Target, a RelE/ParE family toxin of a type II toxin-antitoxin system from Actinomycetota: MQTFISVKYEVKFTGGALRDLDALPSAIAWAVLAFCDGPLAENSKRVGKALRNQLNGLHSARRGESRIIYRVDETVVTVDVVRIRHRAQAYQGKA

Starting design, an 89-residue minibinder: SEISFYTILELFRMGILEPKGPPVPSEEEKKLLKKRKLAGEGTEAREAVERAIIKLRMKEAAKYFEEEEEEEEEEDEEEILRILLGLDQ

Backbone model:
């Protein structure tokens, strides 16, 4: 078994994250939701990395071609998803 | 204001959020879609089936992110700032 029973964080979304979700391909949107409901909620500081400098306080997690930007509040045990991007890796050509 | 995960799922159930492109349904999802089609609108049975479809979609979609997280890729802070401000292309 896991050496600790992690406290499952409540995951919330900003309006920006909501609009990002609505714009994603369907399969990616559902995968992001599954990530939020599982790994992100269960281990928010492990599944991504803390950002630095002017982005201090935010975290970024990468899954497939997607990037989830979020904030962790340990005091109220929440994760606030701020933005979601599906990174296009298709070669664009050098025209 | 913040939007709870539960509310996000309700918006999907109600059809207010519709991500682009329908997924190819699994055989299990096809069975639920048939049950939904037979259930009367506005009934508890219809809503229960719709919630079951959403739970199934999340369960099946979890496989899309099977790869391990990249260990130590440096984030491009300027790129992330543009994303936060909605200035990315």

The site is extended. The binder's N-terminus pairs its backbone with the target strand carrying V11 and F13. Binder helices 1 and 3 lie against a largely nonpolar target helix that includes W30, A31, L33 and F35. An acidic binder loop and helix 4 then reach the target's R52, R62, R67 and R85, along with nearby leucines. The structures here are models, and every effect on binding is computed rather than measured. Each design is made from, and compared with, the baseline, meaning the best design so far.

The first design makes A61→I in binder helix 3, and predicted binding is sharply reduced. The alanine sits against target W30 and A31, whereas the isoleucine variant cannot be placed reliably. A likely reading is that the helices approach too closely here to admit a branched side chain.

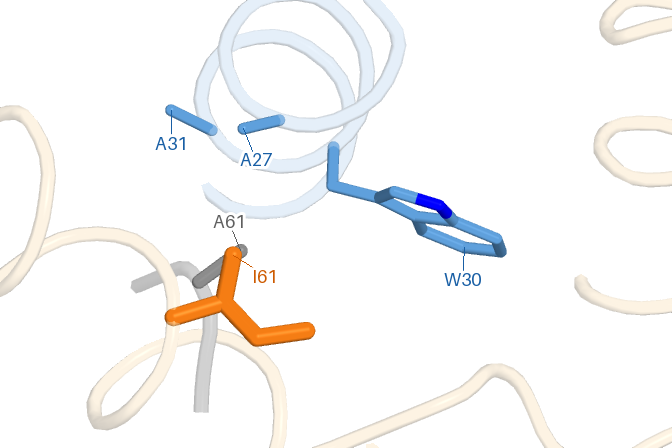
A61→I near target A27, W30 and A31, with the old side chain gray, the new one orange and the target's residues blue. In every panel, a dashed line is a polar contact in that particular model; a bond that most other predictions lack is treated as absent in the text.

Y64→M with E77→F ranks lower. Binder Y64 covers target A27, I28 and A31, while E77 lies along target R52 and L55 and hydrogen-bonds to N53. The pair removes an aromatic ring at one spot and a polar group at another, but the resulting pose is uncertain and neither loss can be singled out.

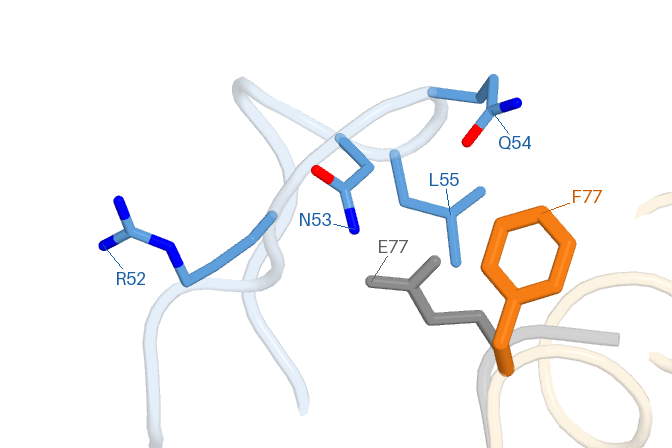
E77→F beside target R52, N53, Q54 and L55.

With F5→Y and D88→E, the modelled interaction gets weaker. Binder F5 rests against target F13, L33 and D37, and D88 forms a salt bridge with target R85. No dependable pose emerges. A hydroxyl could be awkward in the mostly nonpolar surroundings of position 5, though the longer acid may also contribute.

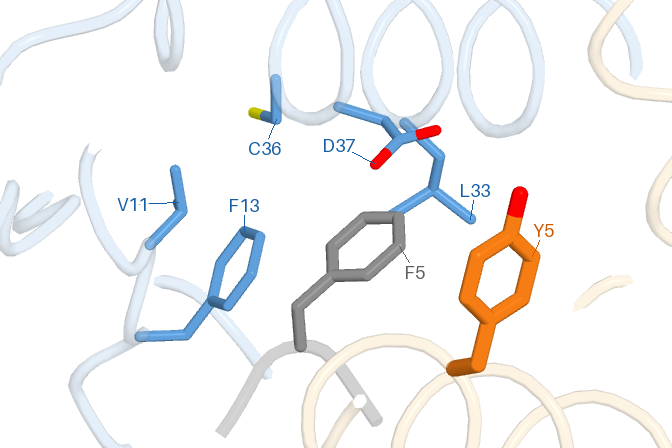
F5→Y, laid onto the earlier design's pose, among target V11, F13, L33, C36 and D37.

F5→I together with E77→Q improves predicted binding. I5 keeps the backbone hydrogen bond to target V11 and all the phenylalanine's neighbours, and adds side-chain contact with V11 and C36, suggesting that a compact branched residue fits this hollow well. Q77 trades the hydrogen bond to target N53 for one to the backbone of R52, and also reaches L51. Nearby, binder S4 gains a hydrogen bond to target E10. The credit cannot be divided, and both substitutions enter the baseline.

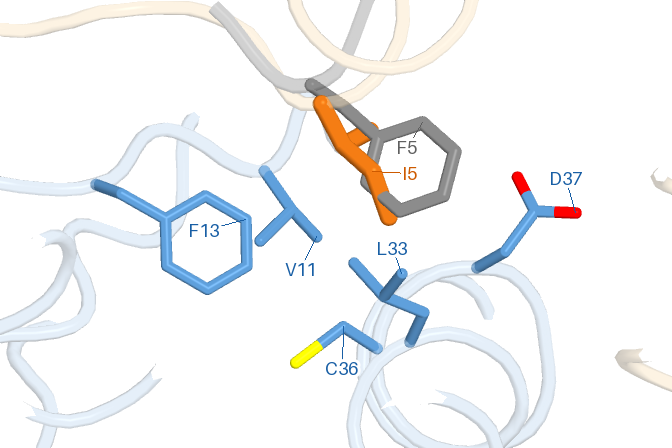
F5→I among target V11, F13, L33, C36 and D37.

The next design, I5→F with R57→K, is far inferior by the score. It restores the ring at position 5 and changes the arginine that lies against target W30, and the model no longer settles on a pose. Giving up the isoleucine's fit may matter, as may losing a flat guanidinium group beside the tryptophan.

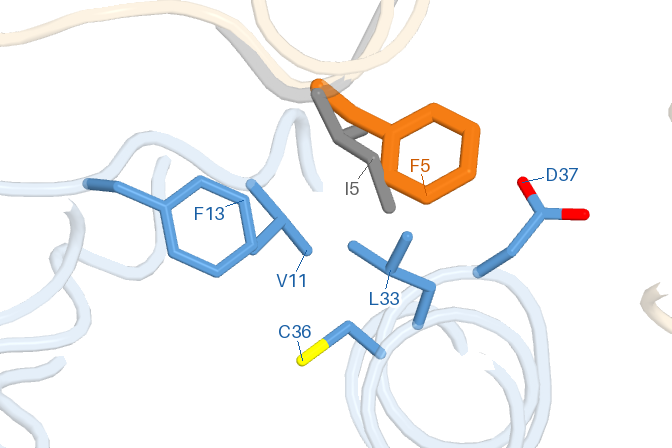
I5→F among target V11, F13, L33, C36 and D37.

S4→D alone is predicted to be very damaging. The serine hydrogen-bonds to target E10, and the aspartate replaces that bond with a close approach of like charges. Repulsion beside the paired backbones plausibly contributes to the drop.

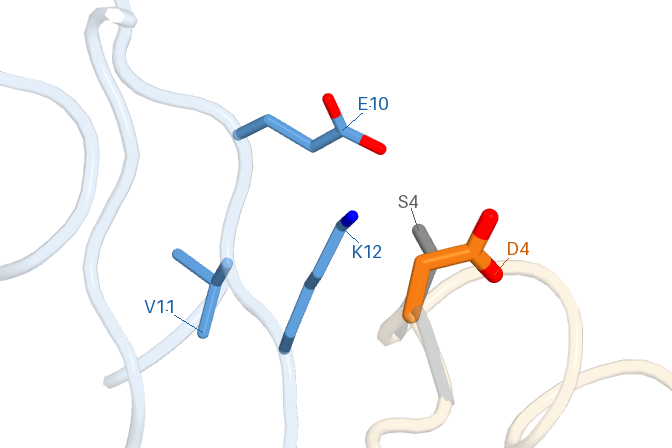
S4→D next to target E10, V11 and K12.

I8→W, in helix 1, ranks much lower. The isoleucine touches target F13, and with tryptophan there is no trustworthy placement of the binder. The indole is probably too large for the space between this helix and the target.

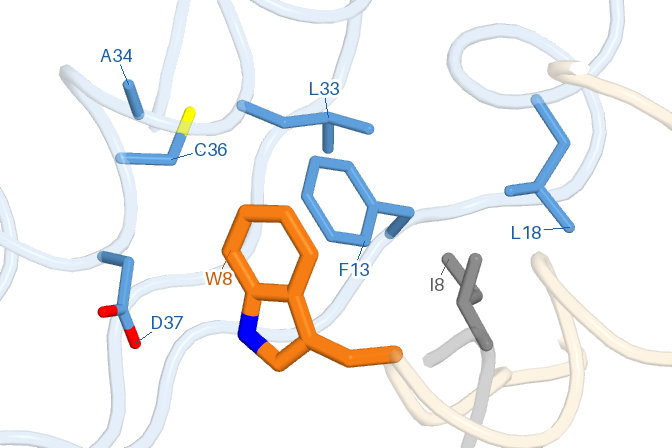
I8→W with target F13, L18, L33, A34, C36 and D37.

Combining E79→D and D88→W greatly reduces predicted binding. In the baseline, these binder acids form salt bridges with target R67 and R85, respectively. One is now shortened and the other removed, so poorer charge pairing is a reasonable inference, although the pose is too uncertain to confirm it or to say which matters more.

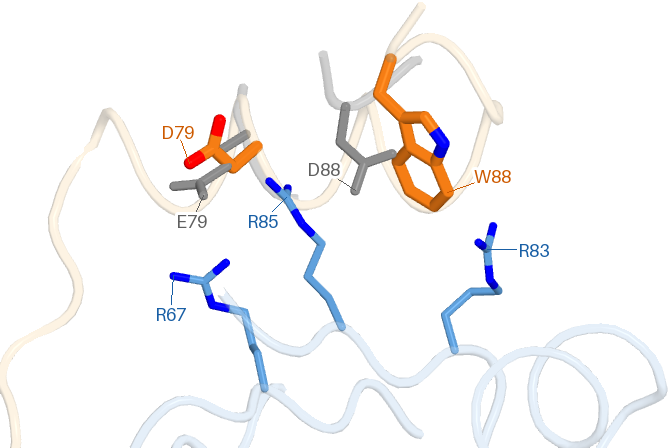
E79→D and D88→W near target R67, R83 and R85.

Under E2→N and I5→Y, the modelled interaction becomes much weaker. The binder shifts, and Y5 has no lasting contact where the isoleucine was surrounded by target residues. N2 leaves target K12 and T14 for K8, D37 and A41, and takes over the backbone pairing with V11, while binder I3 loses its pairing with target F13. The N-terminus is out of register, perhaps because tyrosine does not fit the hollow.

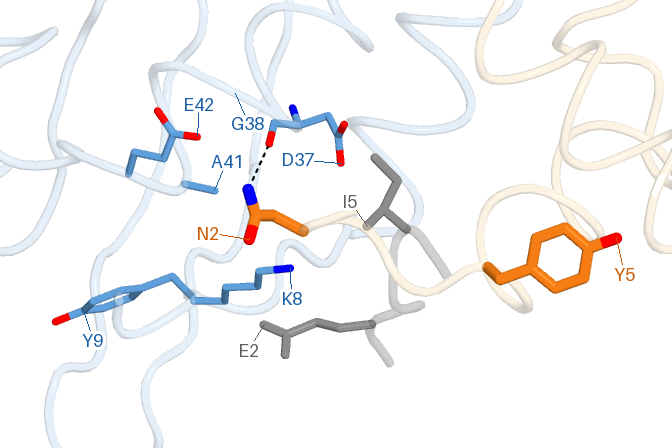
E2→N and I5→Y, with the old binder laid onto the new pose, near target K8, Y9, D37, G38, A41 and E42.

E2→N paired with A61→G is predicted to be advantageous. The glutamate sat close to the like-charged target D80, whereas the neutral asparagine hydrogen-bonds to it and lies along K12, F13 and T14. G61 only grazes target W30, A31 and A34. Removing its methyl may let the helices settle closer, consistent with the cost of isoleucine there. Binder L9 now reaches target W30 and Y6 hydrogen-bonds to target D37, although the bond between S4 and target E10 is lost. Both substitutions are carried forward, with their separate shares unknown. The result also casts more suspicion on Y5 than on N2 in the previous design.

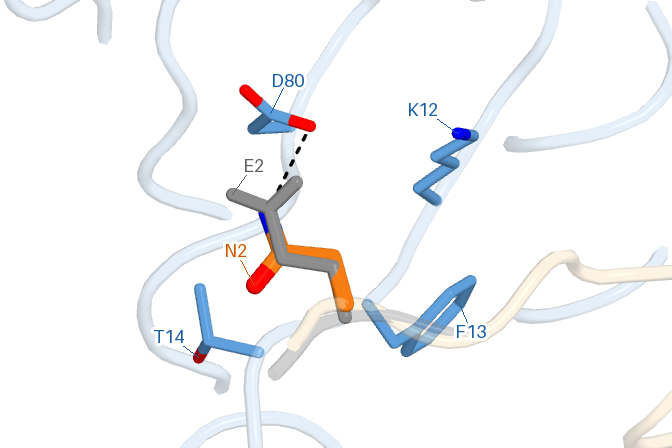
E2→N beside target K12, F13, T14 and D80.

E70→Y, in the acidic loop, is superior by the score. The glutamate has no persistent partner on the target, while the tyrosine lies against target R63. An aromatic ring can stack on an arginine's guanidinium or cover its aliphatic stem, which probably explains the gain from this single change. Y70 joins the baseline.

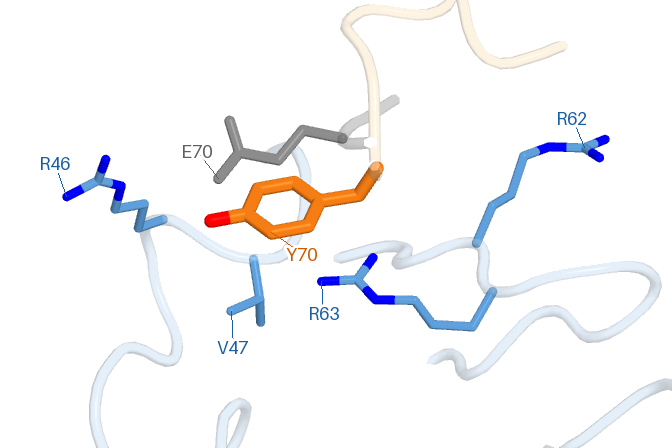
E70→Y with target R46, V47, R62 and R63.

Predicted binding is reduced by F65→M in helix 3. The phenylalanine meets target A31, F35 and R63, and methionine keeps these neighbours and adds V32. The contacts alone therefore do not explain the loss. A rigid, flat ring may simply suit the aromatic and arginine side chains better than a flexible chain does.

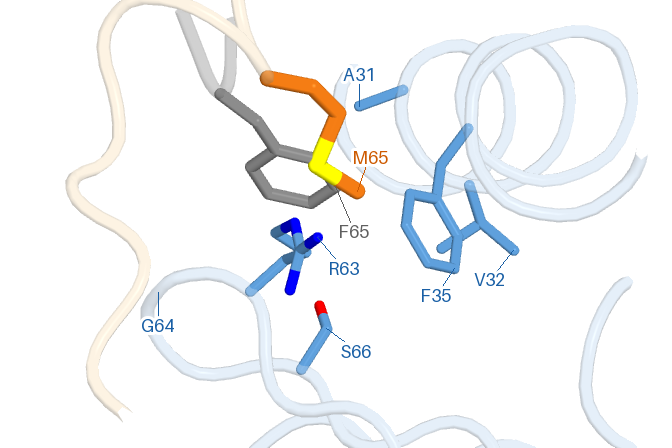
F65→M among target A31, V32, F35, R63, G64 and S66.

The design with S4→A and G21→E ranks far lower. In the baseline, S4 only brushes target residues E10 to K12, and G21 is marginally in contact with target S26. Now the pose slips: A4 moves to target K12, F13, T14 and D80, the place N2 held, and binder I5 and Y6 pair with the backbone of target F13. E21 finds no stable partner. Charge repulsion cannot account for an alanine, so if position 4 is responsible, serine may help hold the local backbone shape.

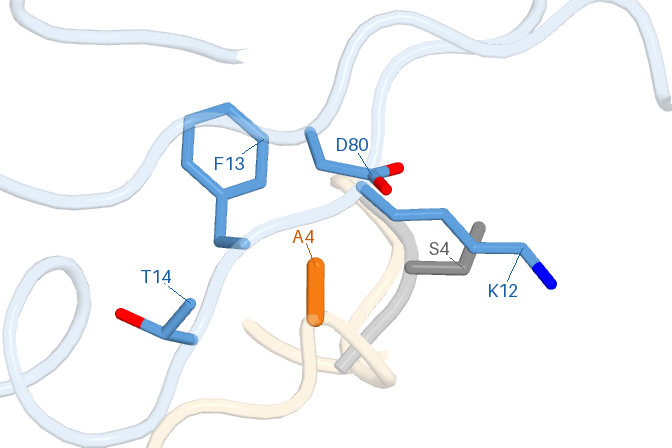
S4→A, with the old binder laid onto the new pose, beside target K12, F13, T14 and D80.

F65→L makes the modelled interaction far weaker. Leucine still touches target A31 and R63 but no longer reaches F35. Together with the methionine result, this suggests that hydrophobicity is not enough here, and that the ring's shape and reach both count.

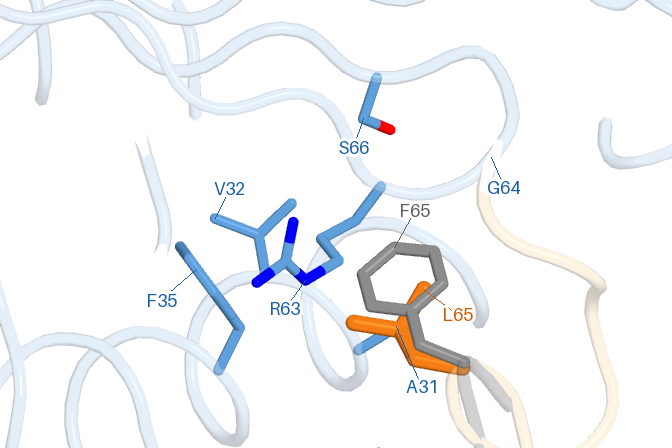
F65→L among target A31, V32, F35, R63, G64 and S66.

For I5→T, predicted binding is greatly reduced. Threonine leaves the hollow formed by target V11, F13, L33, C36 and D37 and moves alongside K12, F13 and T14, displacing binder N2 as the pose shifts. It is branched like isoleucine but smaller and polar, so a snug nonpolar side chain at position 5 appears to anchor the register of the N-terminus.

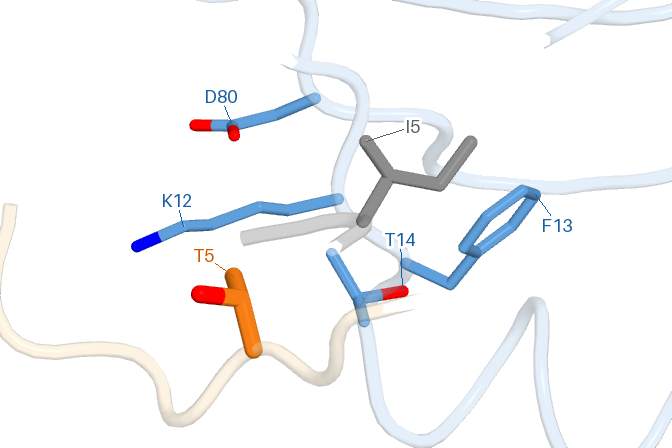
I5→T, with the old binder laid onto the new pose, beside target K12, F13, T14 and D80.

E73→D leaves predicted binding essentially unchanged. The glutamate has a salt bridge with target R62 and a backbone hydrogen bond to K49, while the aspartate keeps only a faint contact with K49. Binder D76 gains a salt bridge with target R67, so the acid-rich loop may compensate by pairing differently. The baseline keeps E73.

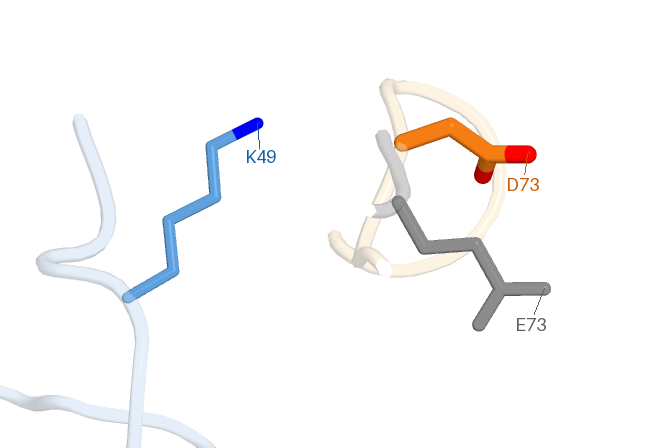
E73→D, with the old binder laid onto the new pose, near target K49.

V24→N with E66→G is predicted to be tolerated, with no real gain. Neither position engages the target consistently before or after, which fits the result. Binder F65 loses its contact with target F35 without evident cost, a caution against attributing the leucine result to that contact alone. Neither substitution is kept.

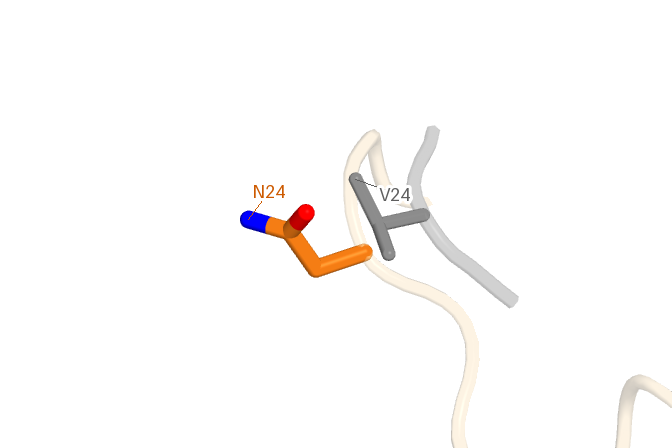
V24→N, with no target residue close enough to be drawn.

G21→E combined with F65→M is inferior by the score. E21, like the glycine, hardly meets target S26, and M65 again touches target A31, V32, F35 and R63. Binder Y6, L9 and F12 lose contacts with target D37, W30 and L33, respectively. Since F65→M gives a comparable drop alone, it is the likelier cause.

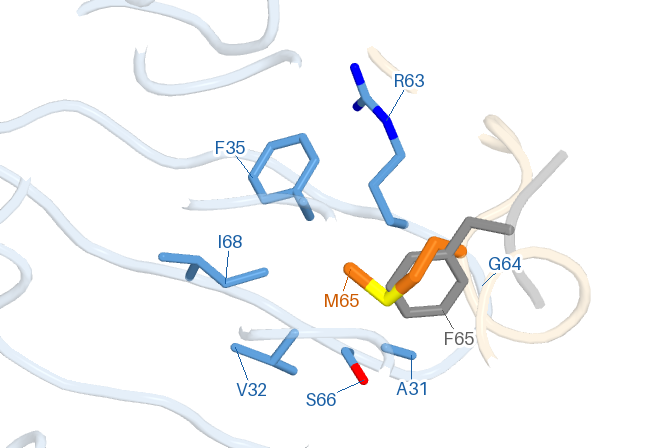
F65→M among target A31, V32, F35, R63, G64, S66 and I68.

G21→E with E44→K ranks about level with the baseline and is not adopted. Position 21 stays at the fringe of target S26, and position 44 stays clear of the target with either charge. Glutamate at 21 thus seems tolerable, which points toward S4→A as the source of the earlier slip in register.

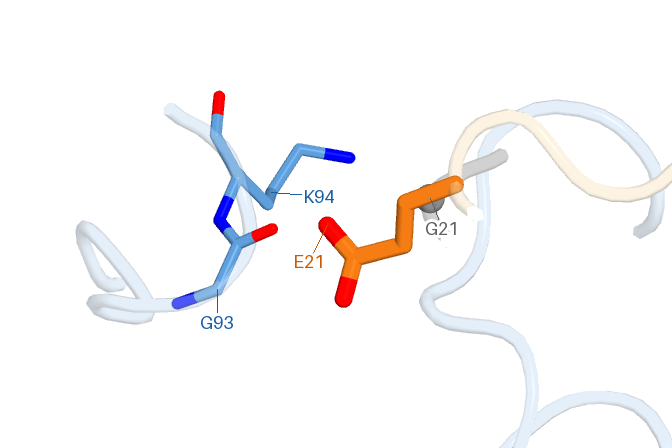
G21→E near target G93 and K94.

The best design overall carries E2→N, F5→I, A61→G, E70→Y and E77→Q. It ranks far above the start in predicted binding, and its interface is modelled with confidence.

Final design: SNISIYTILELFRMGILEPKGPPVPSEEEKKLLKKRKLAGEGTEAREAVERAIIKLRMKEGAKYFEEEEYEEEEEDQEEILRILLGLDQ

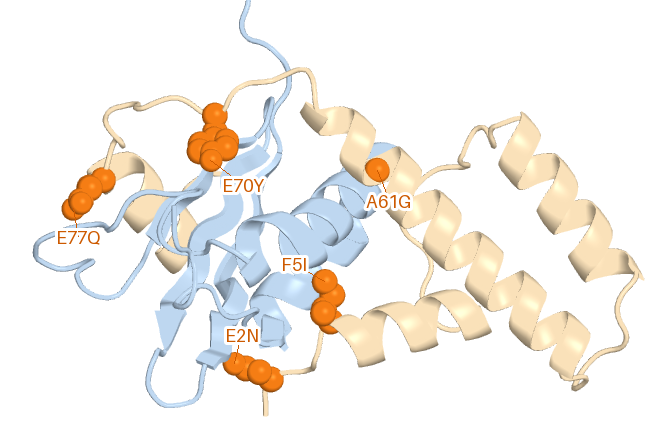
The whole final complex, with the target pale blue, the binder pale orange and the side chains that differ from the start as orange spheres.

The predictions favor a binder whose N-terminus stays in register with target V11 and F13. That goes with isoleucine at binder position 5, serine at 4, and a neutral hydrogen-bonding residue at 2 facing target D80. Avoid threonine at 5, an acid at 4 and tryptophan in place of I8. Aromatics at 5 and alanine at 4 also look unfavorable, though they were changed only alongside other positions.

Around target W30, the favored design keeps binder L9, F12, I54, R57 and M58 in contact, with a very small residue at 61 rather than a branched one. Target R63 is best met by aromatic rings, phenylalanine at binder position 65 and tyrosine at 70; methionine and especially leucine are poorer at 65. In helix 4, Q77 bonds to the backbone of target R52, and I80, I83 and L84 cover target L51, L55, L58 and I69, although those three binder residues were never varied. Acids at binder positions 75, 79 and 88 pair with the target's arginines, and E79 and D88 are best left as they are. Positions 21, 24, 44, 66 and 73 show room for change, with no predicted benefit from the substitutions tried.